Nanobody variants against Bacillus competence protein ComN

The nanobody covers a largely helical face of ComN and a neighboring loop that carries a tyrosine and acidic side chains.

Target sequence: MDKHPADLYKDHLKPFLLSKTEEFMVLGYDDIEIKELWSYLLNKKWKNKKDVQIHQLADDILTVKIGEFMNYATVESFKTSNLLDSPEGQDMLDELLK

Starting nanobody: EVQLVESGGGLVQPGGSLRLSCAASGFTFSFYYMSWVRQAPGKGLEWIGRISSFGSTNYNPSLQSLVTISRDNSKNTLYLQMNSLRAEDTATYYCARSSSSSSERLEYWGQGTTVTVSS

The two are predicted to dock like this:
């Protein structure tokens, strides 16, 4: 699997990831893990990011909106859900893959 | 067997209100966070919000002024109240049950109920 350029900075960015998960905890989301937040950043927010600077990555982490993260988590939940066994679920998956 | 059945969808005029219901069976409803999710035609999934076992709610900030989630644990029913509906609120609306280990991981989903907002 291709490695995202931001992965080289993950250890340096960990304090920002921790701070963000604590922010989410205060908002009532006490079970969001760093790996889920990192996955969102790599696969959604930074999907097409080719040129990385650590200060830009840190700012991106600190400005993550809970609604956008939860939308991403919802899509990931759907991919492993009971609904994919139905014609309706297959139509939803087809729409998501566009 | 876990089952979630949405109802109450239909055609509504812009500015109107609608309450959706989700009847739950096959599990202890009062133990789980419940969520509402929607998908507009040609769009991705949008998380609407969730409600805890004890009635605490969290909403997607983009929708917070339009929706209210409630639950009646004695009837095993989840509700979504929508007000001031707009054409962009046309979507299929799904209820979902969280996993036991994570309130943001939606393990079981209903088949959905369709809401059409049209003048």
């Amino acid at each position: 699997m291709d490695k995202h350029p931001a992965d080289l900075y993950k250890d340096h960015l960990k304090p920002f990831l921790l701070s963000k998960t604590e922010e989410f905890m205060v908002l009532g989301y006490d079970d969001i893990e760093i790996k889920e937040l990192w996955s969102y950043l790599l696969n959604k927010k930074w999907k097409n990011k080719k040129d990385v600077q650590i200060h830009q990555l840190a700012d991106d982490i600190l400005t993550v909106k809970i609604g956008e993260f939860m939308n991403y988590a919802t899509v990931e939940s759907f991919k492993t859900s009971n609904l994919l066994d139905s014609p309706e679920g297959q139509d939803m998956l087809d729409e998501l893959l566009k | 067997e876990v089952q979630l059945v949405e109802s109450g969808g239909g055609l509504v005029q812009p500015g109107g209100s609608l309450r959706l219901s989700c009847a739950a069976s096959g599990f202890t409803f009062s133990f789980y966070y419940m969520s509402w999710v929607r998908q507009a035609p040609g769009k991705g999934l949008e998380w609407i919000g969730r409600i805890s076992s004890f009635g605490s709610t969290n909403y997607n900030p983009s929708l917070q002024s339009l929706v209210t989630i409630s639950r009646d644990n004695s009837k095993n029913t989840l509700y979504l109240q929508m007000n001031s509906l707009r054409a962009e609120d046309t979507a299929t609306y799904y209820c979902a049950r969280s996993s036991s280990s994570s309130s943001e991981r939606l393990e079981y989903w209903g088949q959905g109920t369709t809401v059409t907002v049209s003048s």

All structures here are computed, and every statement about binding is a prediction drawn from them, not a measurement. Residues are numbered sequentially along each chain, not by an antibody scheme.

At the start, the binder's framework residues Val37, Leu45, Trp47 and Trp109 lie against the helices. In CDR2, Arg50 and Asn58 hydrogen-bond to the target backbone at Gly28 and Leu27, respectively. In CDR3, Arg105 forms a salt bridge with target Glu36, Glu104 sits near target Asp31 and Glu36, and the Leu106 backbone bonds to target Ser77. Each variant is built on and compared with the template, the best design so far.

1. N58D+S102P is expected to hurt binding badly. In the template, Asn58 bonds to target Leu27 and rests on Tyr29, while Ser102 of CDR3 only grazes target Asp31. The variant has no reliable pose, so neither mutation can be singled out.

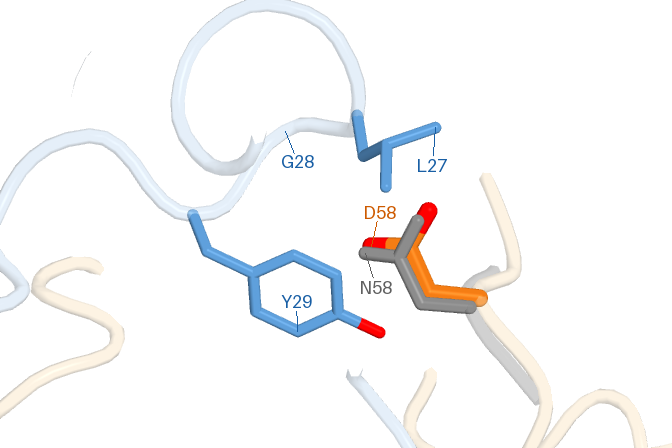
N58D beside target Leu27, Gly28 and Tyr29, with the old side chain gray, the new one orange and target residues blue. Dashes in these pictures mark polar contacts in a single prediction; the text follows the consensus of the predictions, so the two can differ.

2. F54S+E107A is expected to help, and becomes the template. CDR2 position 54 makes no lasting contact before or after. In CDR3, Glu107 skims target Ser81 and Asn82, whereas Ala107 forms a backbone-to-backbone hydrogen bond with Asn82. Binder Ser103 loses its backbone bond to target Asp31, and binder Glu104 is no longer near target Glu36. Less negative charge may suit this acidic surface, though the two mutations are not separated.

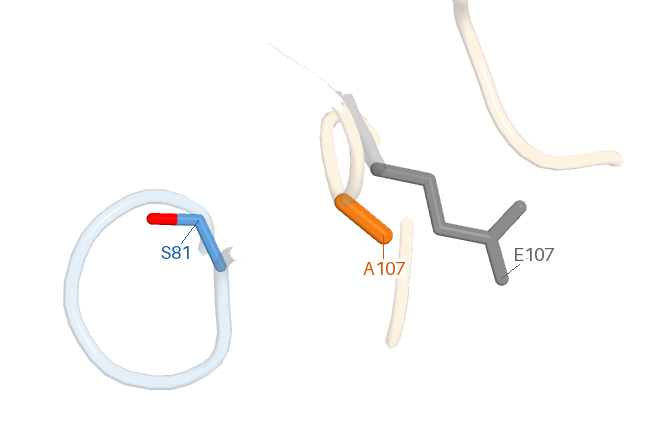
E107A with target Ser81.

3. R105L is expected to hurt. The salt bridge to target Glu36 gives way to leucine packing against Ser77, and framework Gln39 loses contact with target Glu95. The new contact probably returns too little for what is lost.

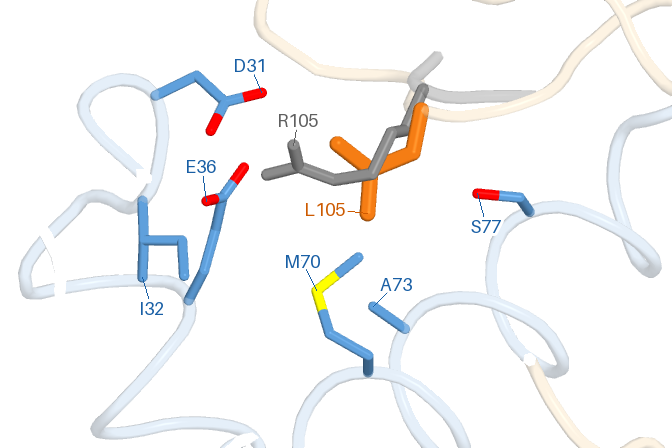
R105L among target Glu36, Ala73 and Ser77.

4. N58K+A107Y is expected to hurt a great deal. Asn58, which in this template only rests on target Tyr29, becomes a lysine that also touches Gly28 and bonds to the Leu27 backbone. Tyr107 keeps the backbone bond to target Asn82. In the framework, Trp109 gains target Ser81 and Gln39 loses target Glu95. These contacts do not explain so large a drop.

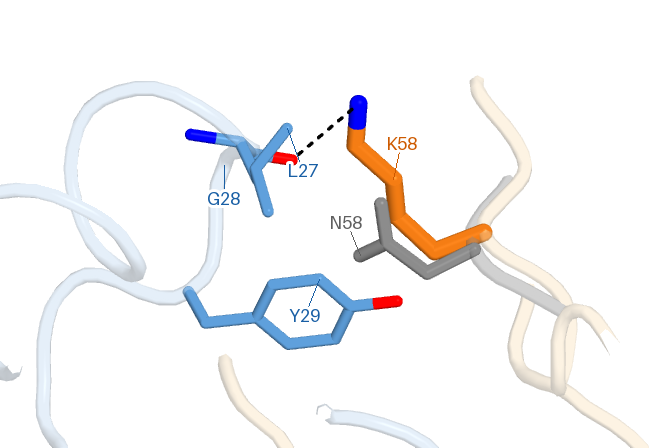
N58K next to target Leu27, Gly28 and Tyr29.

5. Together, S103Y+L106I are expected to hurt severely. In the template's CDR3, Ser103 has no stable contact, while Leu106 holds target Ser77 through packing and a backbone bond. No dependable pose emerges, leaving added bulk at 103 and altered branching at 106 as possible causes.

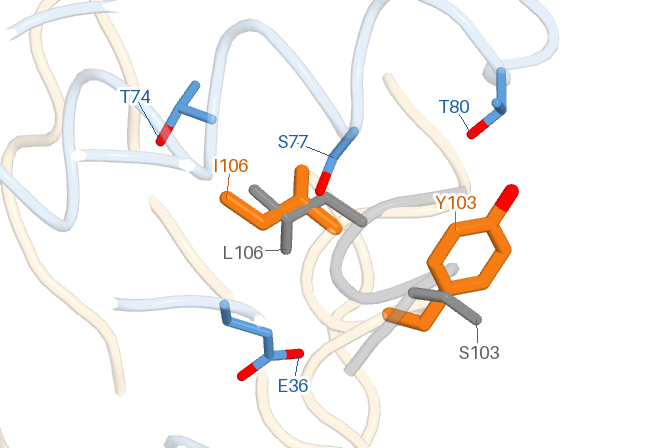
S103Y+L106I with target Glu36, Thr74, Ser77 and Thr80.

6. R105Y+A107D leaves predicted binding about the same, and the template stays. Tyr105 gives up the salt bridge but lies against target Ser77 and hydrogen-bonds to Thr80. Asp107 loses the backbone bond to target Asn82. Binder Ser103 regains its bond to target Asp31, while binder Glu104 again nears the like charge of target Glu36. Gains and losses plausibly cancel.

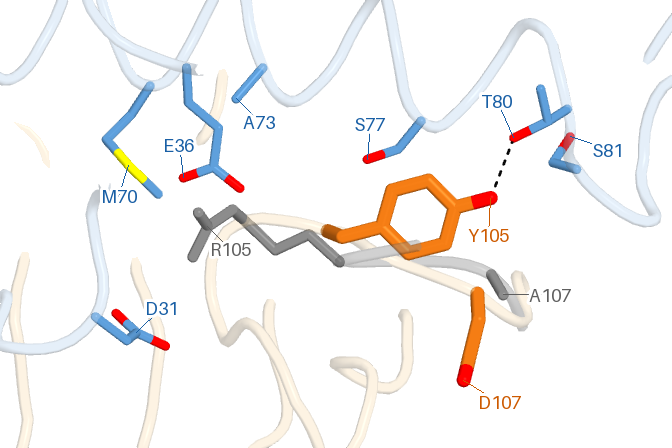
R105Y+A107D near target Glu36, Ser77, Thr80 and Ser81.

7. Y59W+R105Y is expected to hurt greatly. In CDR2, Trp59 makes a backbone bond to target Tyr29, which Tyr59 only brushes. Tyr105 this time scarcely reaches target Ser77 and has no bond to Thr80. An uncompensated loss of the salt bridge may contribute, as may the bulkier tryptophan.

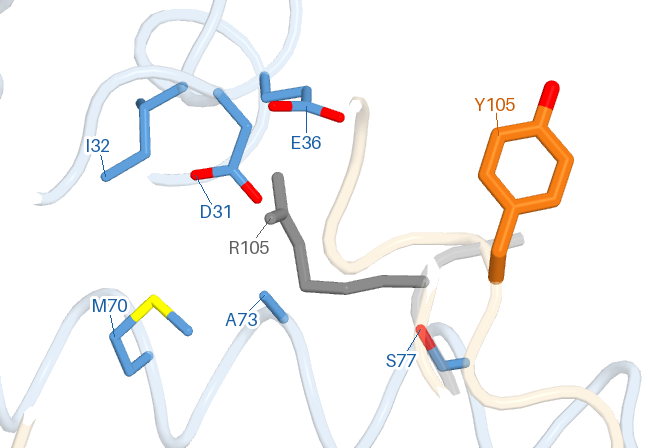
R105Y with target Glu36, Ala73 and Ser77.

8. The pair S103D+R105H is expected to hurt. His105 trades the salt bridge for packing on target Ser77 and a hydrogen bond to Thr80. Asp103, like the serine, finds no steady partner. Both mutations make CDR3 more negative, which may be unwelcome beside the target's acidic residues.

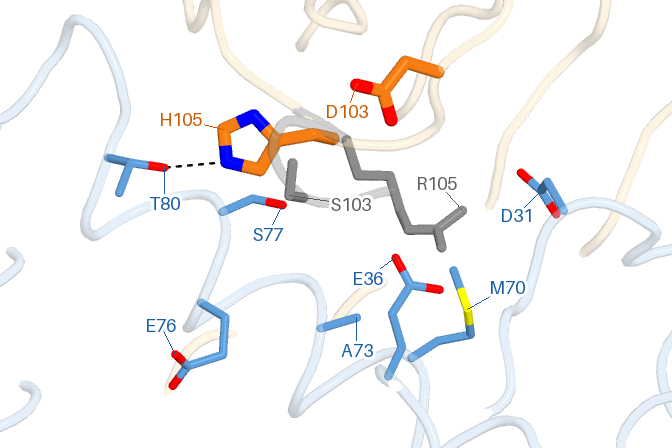
S103D+R105H near target Asp31, Glu36, Ser77 and Thr80.

9. On its own, L106V is expected to hurt badly. Leu106 packs against target Ser77 and bonds to it through the backbone, but with valine the complex cannot be placed with confidence. Valine and the isoleucine of variant 5 both branch right next to the backbone, a shape that may disturb this part of CDR3.

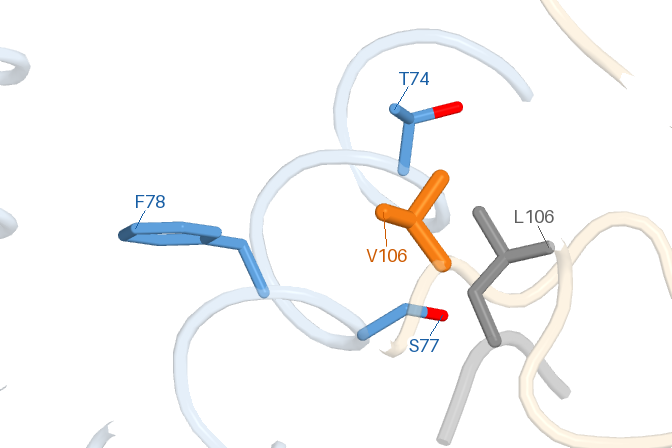
L106V beside target Thr74, Ser77 and Phe78.

10. S54D+N58K, both in CDR2, is expected to hurt severely. The template's Ser54 makes no persistent contact, and its Asn58 leans on target Tyr29. The variant's pose is too uncertain to interpret, though it shares a change at 58 with variants 1 and 4.

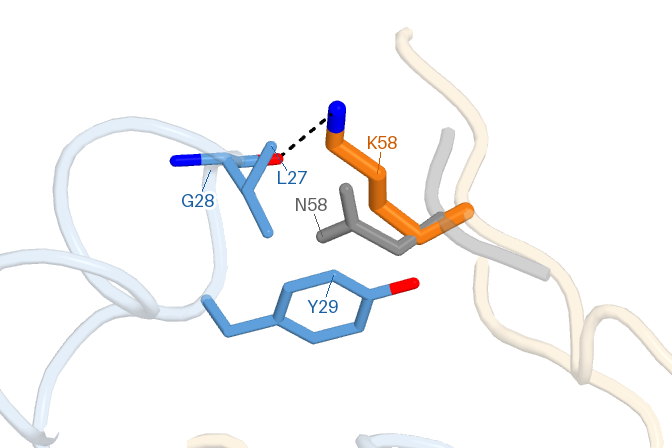
N58K with target Leu27, Gly28 and Tyr29.

11. R50H+S102Y is expected to hurt by a wide margin. In the template, Arg50 bonds to the target's Gly28 backbone, lies on Tyr29 and forms a salt bridge with Asp31, while binder Ser102 bonds to target Glu33. The variant has no trustworthy pose. A shorter, mostly neutral histidine is unlikely to do all that arginine does, but Tyr102 may share the blame.

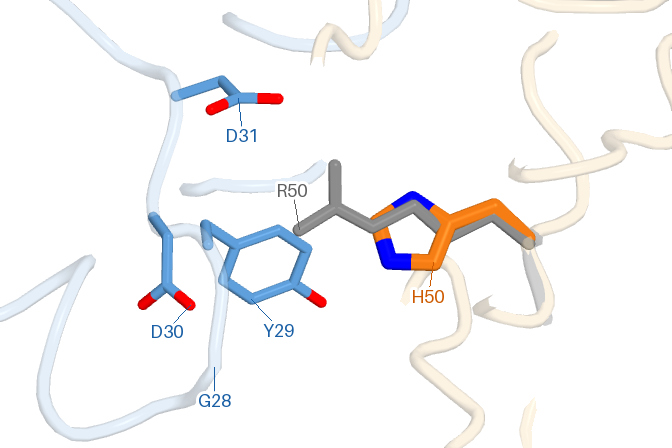
R50H beside target Gly28, Tyr29, Asp30 and Asp31.

12. S52K is expected to help and is carried into the template. Ser52 in CDR2 has no steady contact, whereas the longer lysine hydrogen-bonds to the backbone of target Gly28. That added bond is the likely benefit, and a positive charge may also suit the acidic loop.

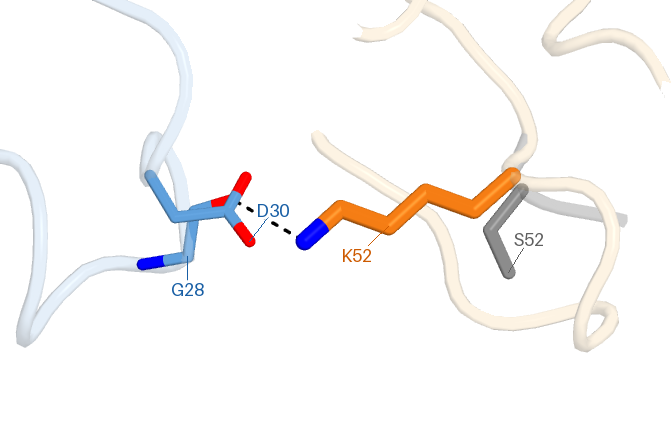
S52K with target Gly28 and Asp30.

13. N58K alone is expected to hurt greatly. Lys58 keeps asparagine's bond to target Leu27 and its contact with Tyr29, and also touches Gly28. Elsewhere, however, binder Arg50 loses its salt bridge to target Asp31, Lys52 its bond to target Gly28, and Ser102 its bond to target Glu33. A further long, positive side chain seems to unsettle its neighbors at the loop.

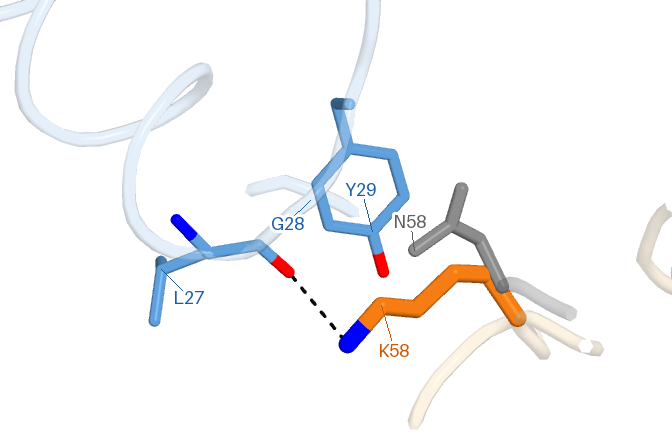
N58K alongside target Leu27, Gly28 and Tyr29.

14. S99N+R105L is expected to hurt badly. In CDR3, Asn99 loses serine's faint contact with target Asp31. Arg105 in this template only skims target Glu36 and Ser77, and Leu105 just grazes Ser77. Hydrogen bonds from binder Asn60 to target Asn71 and from binder Ser102 to target Glu33 disappear, so the cost may be indirect.

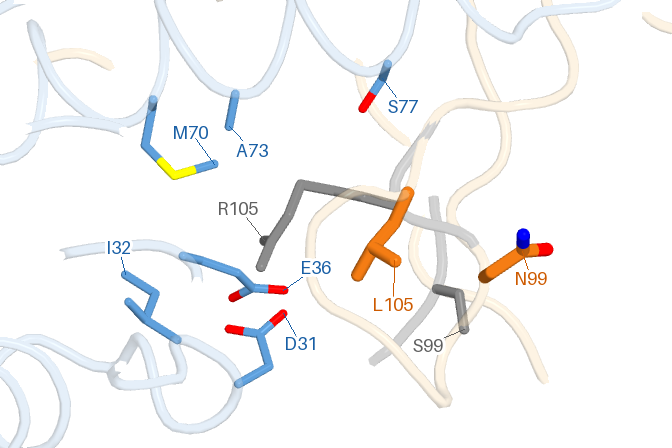
S99N+R105L near target Asp31, Glu36 and Ser77.

15. With A107E, little change is expected, and the template keeps alanine. The backbone bond to target Asn82 survives, although binder Ser102 loses hold of target Glu33. Since restoring glutamate costs so little here, removing its charge is a doubtful explanation for the gain in variant 2.

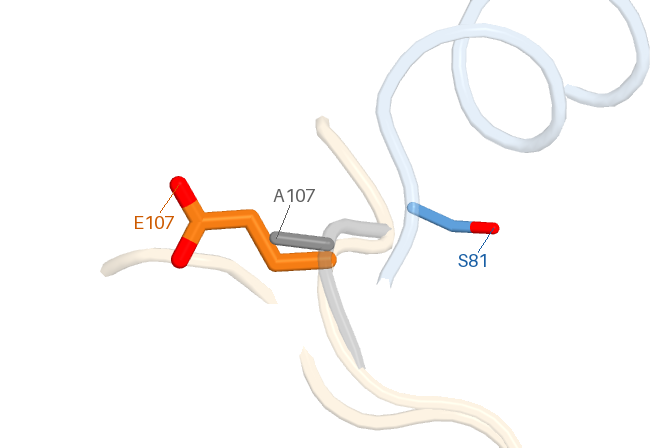
A107E with target Ser81.

16. E104I+R105F is expected to help, giving a new template. Glu104 has no stable contact beforehand, but Ile104 packs against target Asp31, Ile32, Phe69 and Met70 and bonds to Asp31 through its backbone. Phe105 replaces a loosely engaged arginine and rests on target Glu36 and Ala73. This nonpolar packing apparently outweighs the lost bonds from binder Ser102 to target Glu33 and from binder Ala107 to target Asn82. The credit belongs to the pair.

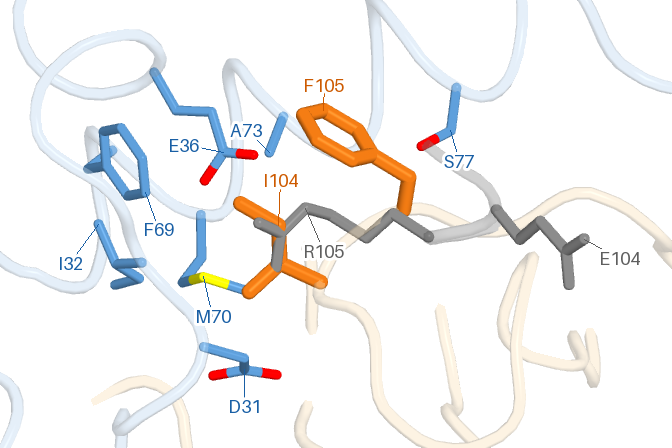
E104I+R105F, with the old binder laid onto the new pose, among target Asp31, Ile32, Glu36, Phe69, Met70 and Ala73.

17. L106Y is expected to make little difference and is not kept. Tyr106 preserves the backbone bond to target Ser77, packs against Thr74 and Ser77, and hydrogen-bonds to Thr74. Binder Ala107 regains its bond to target Asn82. Perhaps offsetting this, framework Gln39 and Leu45 lose packing on target Met92, and binder Ile104 loses target Met70.

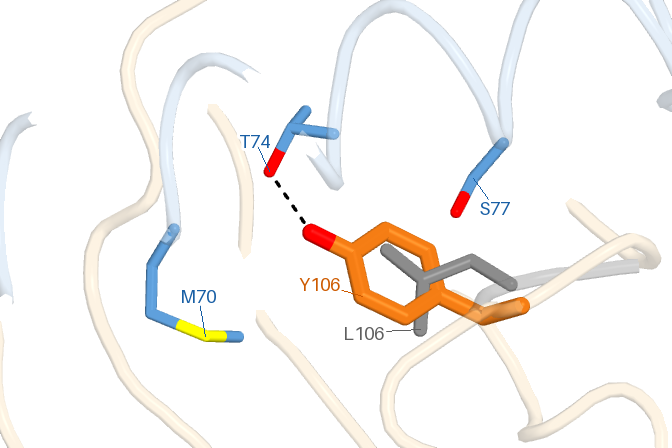
L106Y beside target Met70, Thr74 and Ser77.

18. Y108N is predicted to be roughly neutral, so the template stands. Either side chain at this CDR3 position only brushes target Asn82, which may explain the tolerance. Among the shifts elsewhere, binder Ile104 gains target Ala73, and binder Arg50 loses its bond to target Gly28.

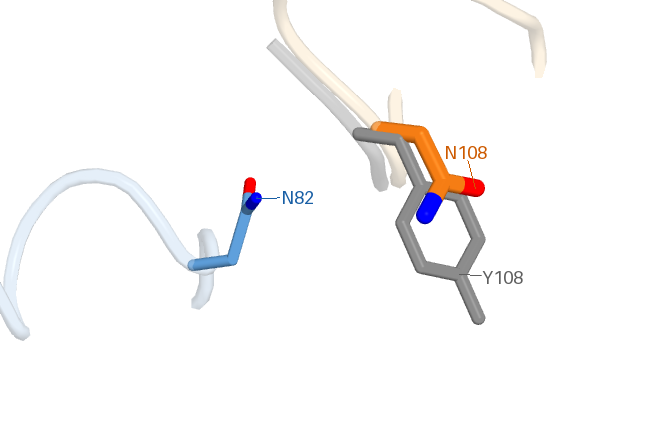
Y108N with target Asn82.

The best design overall is variant 16, which carries S52K+F54S+E104I+R105F+E107A. It is predicted to bind far better than the start, with a confidently modeled interface.

Final nanobody: EVQLVESGGGLVQPGGSLRLSCAASGFTFSFYYMSWVRQAPGKGLEWIGRIKSSGSTNYNPSLQSLVTISRDNSKNTLYLQMNSLRAEDTATYYCARSSSSSSIFLAYWGQGTTVTVSS

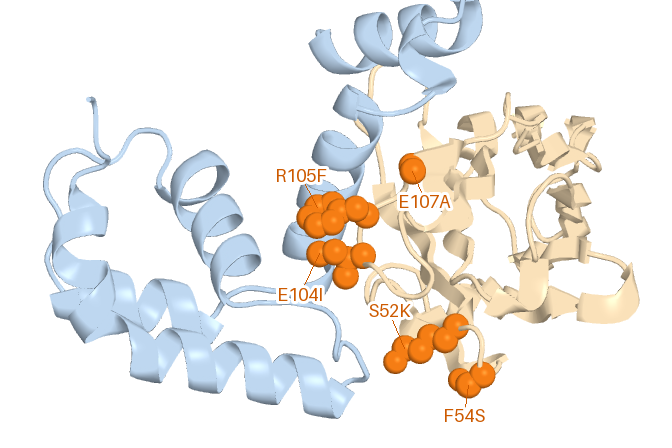
The whole final complex, with the target pale blue, the binder pale orange and side chains that differ from the start as orange spheres.

On ComN's helices, the predictions favor a broad nonpolar contact. Binder Val37, Leu45, Trp47, Tyr94 and Trp109 together cover target Met70, Thr74, Phe78, Leu83 and Met92, although no variant tests these framework positions. At the acidic loop, the favored arrangement is long, positive hydrogen-bond donors at binder positions 50 and 52, with a compact, neutral asparagine at 58.

In CDR3, the models favor the hydrophobic pair Ile104 and Phe105, followed by leucine or tyrosine at 106 with its backbone bonded to target Ser77. Binder positions 107 and 108 tolerate some change. The predictions argue against lysine at 58, leucine at 105 and branching next to the backbone at 106, and suggest caution in replacing Arg50 or adding any contact that displaces those around it.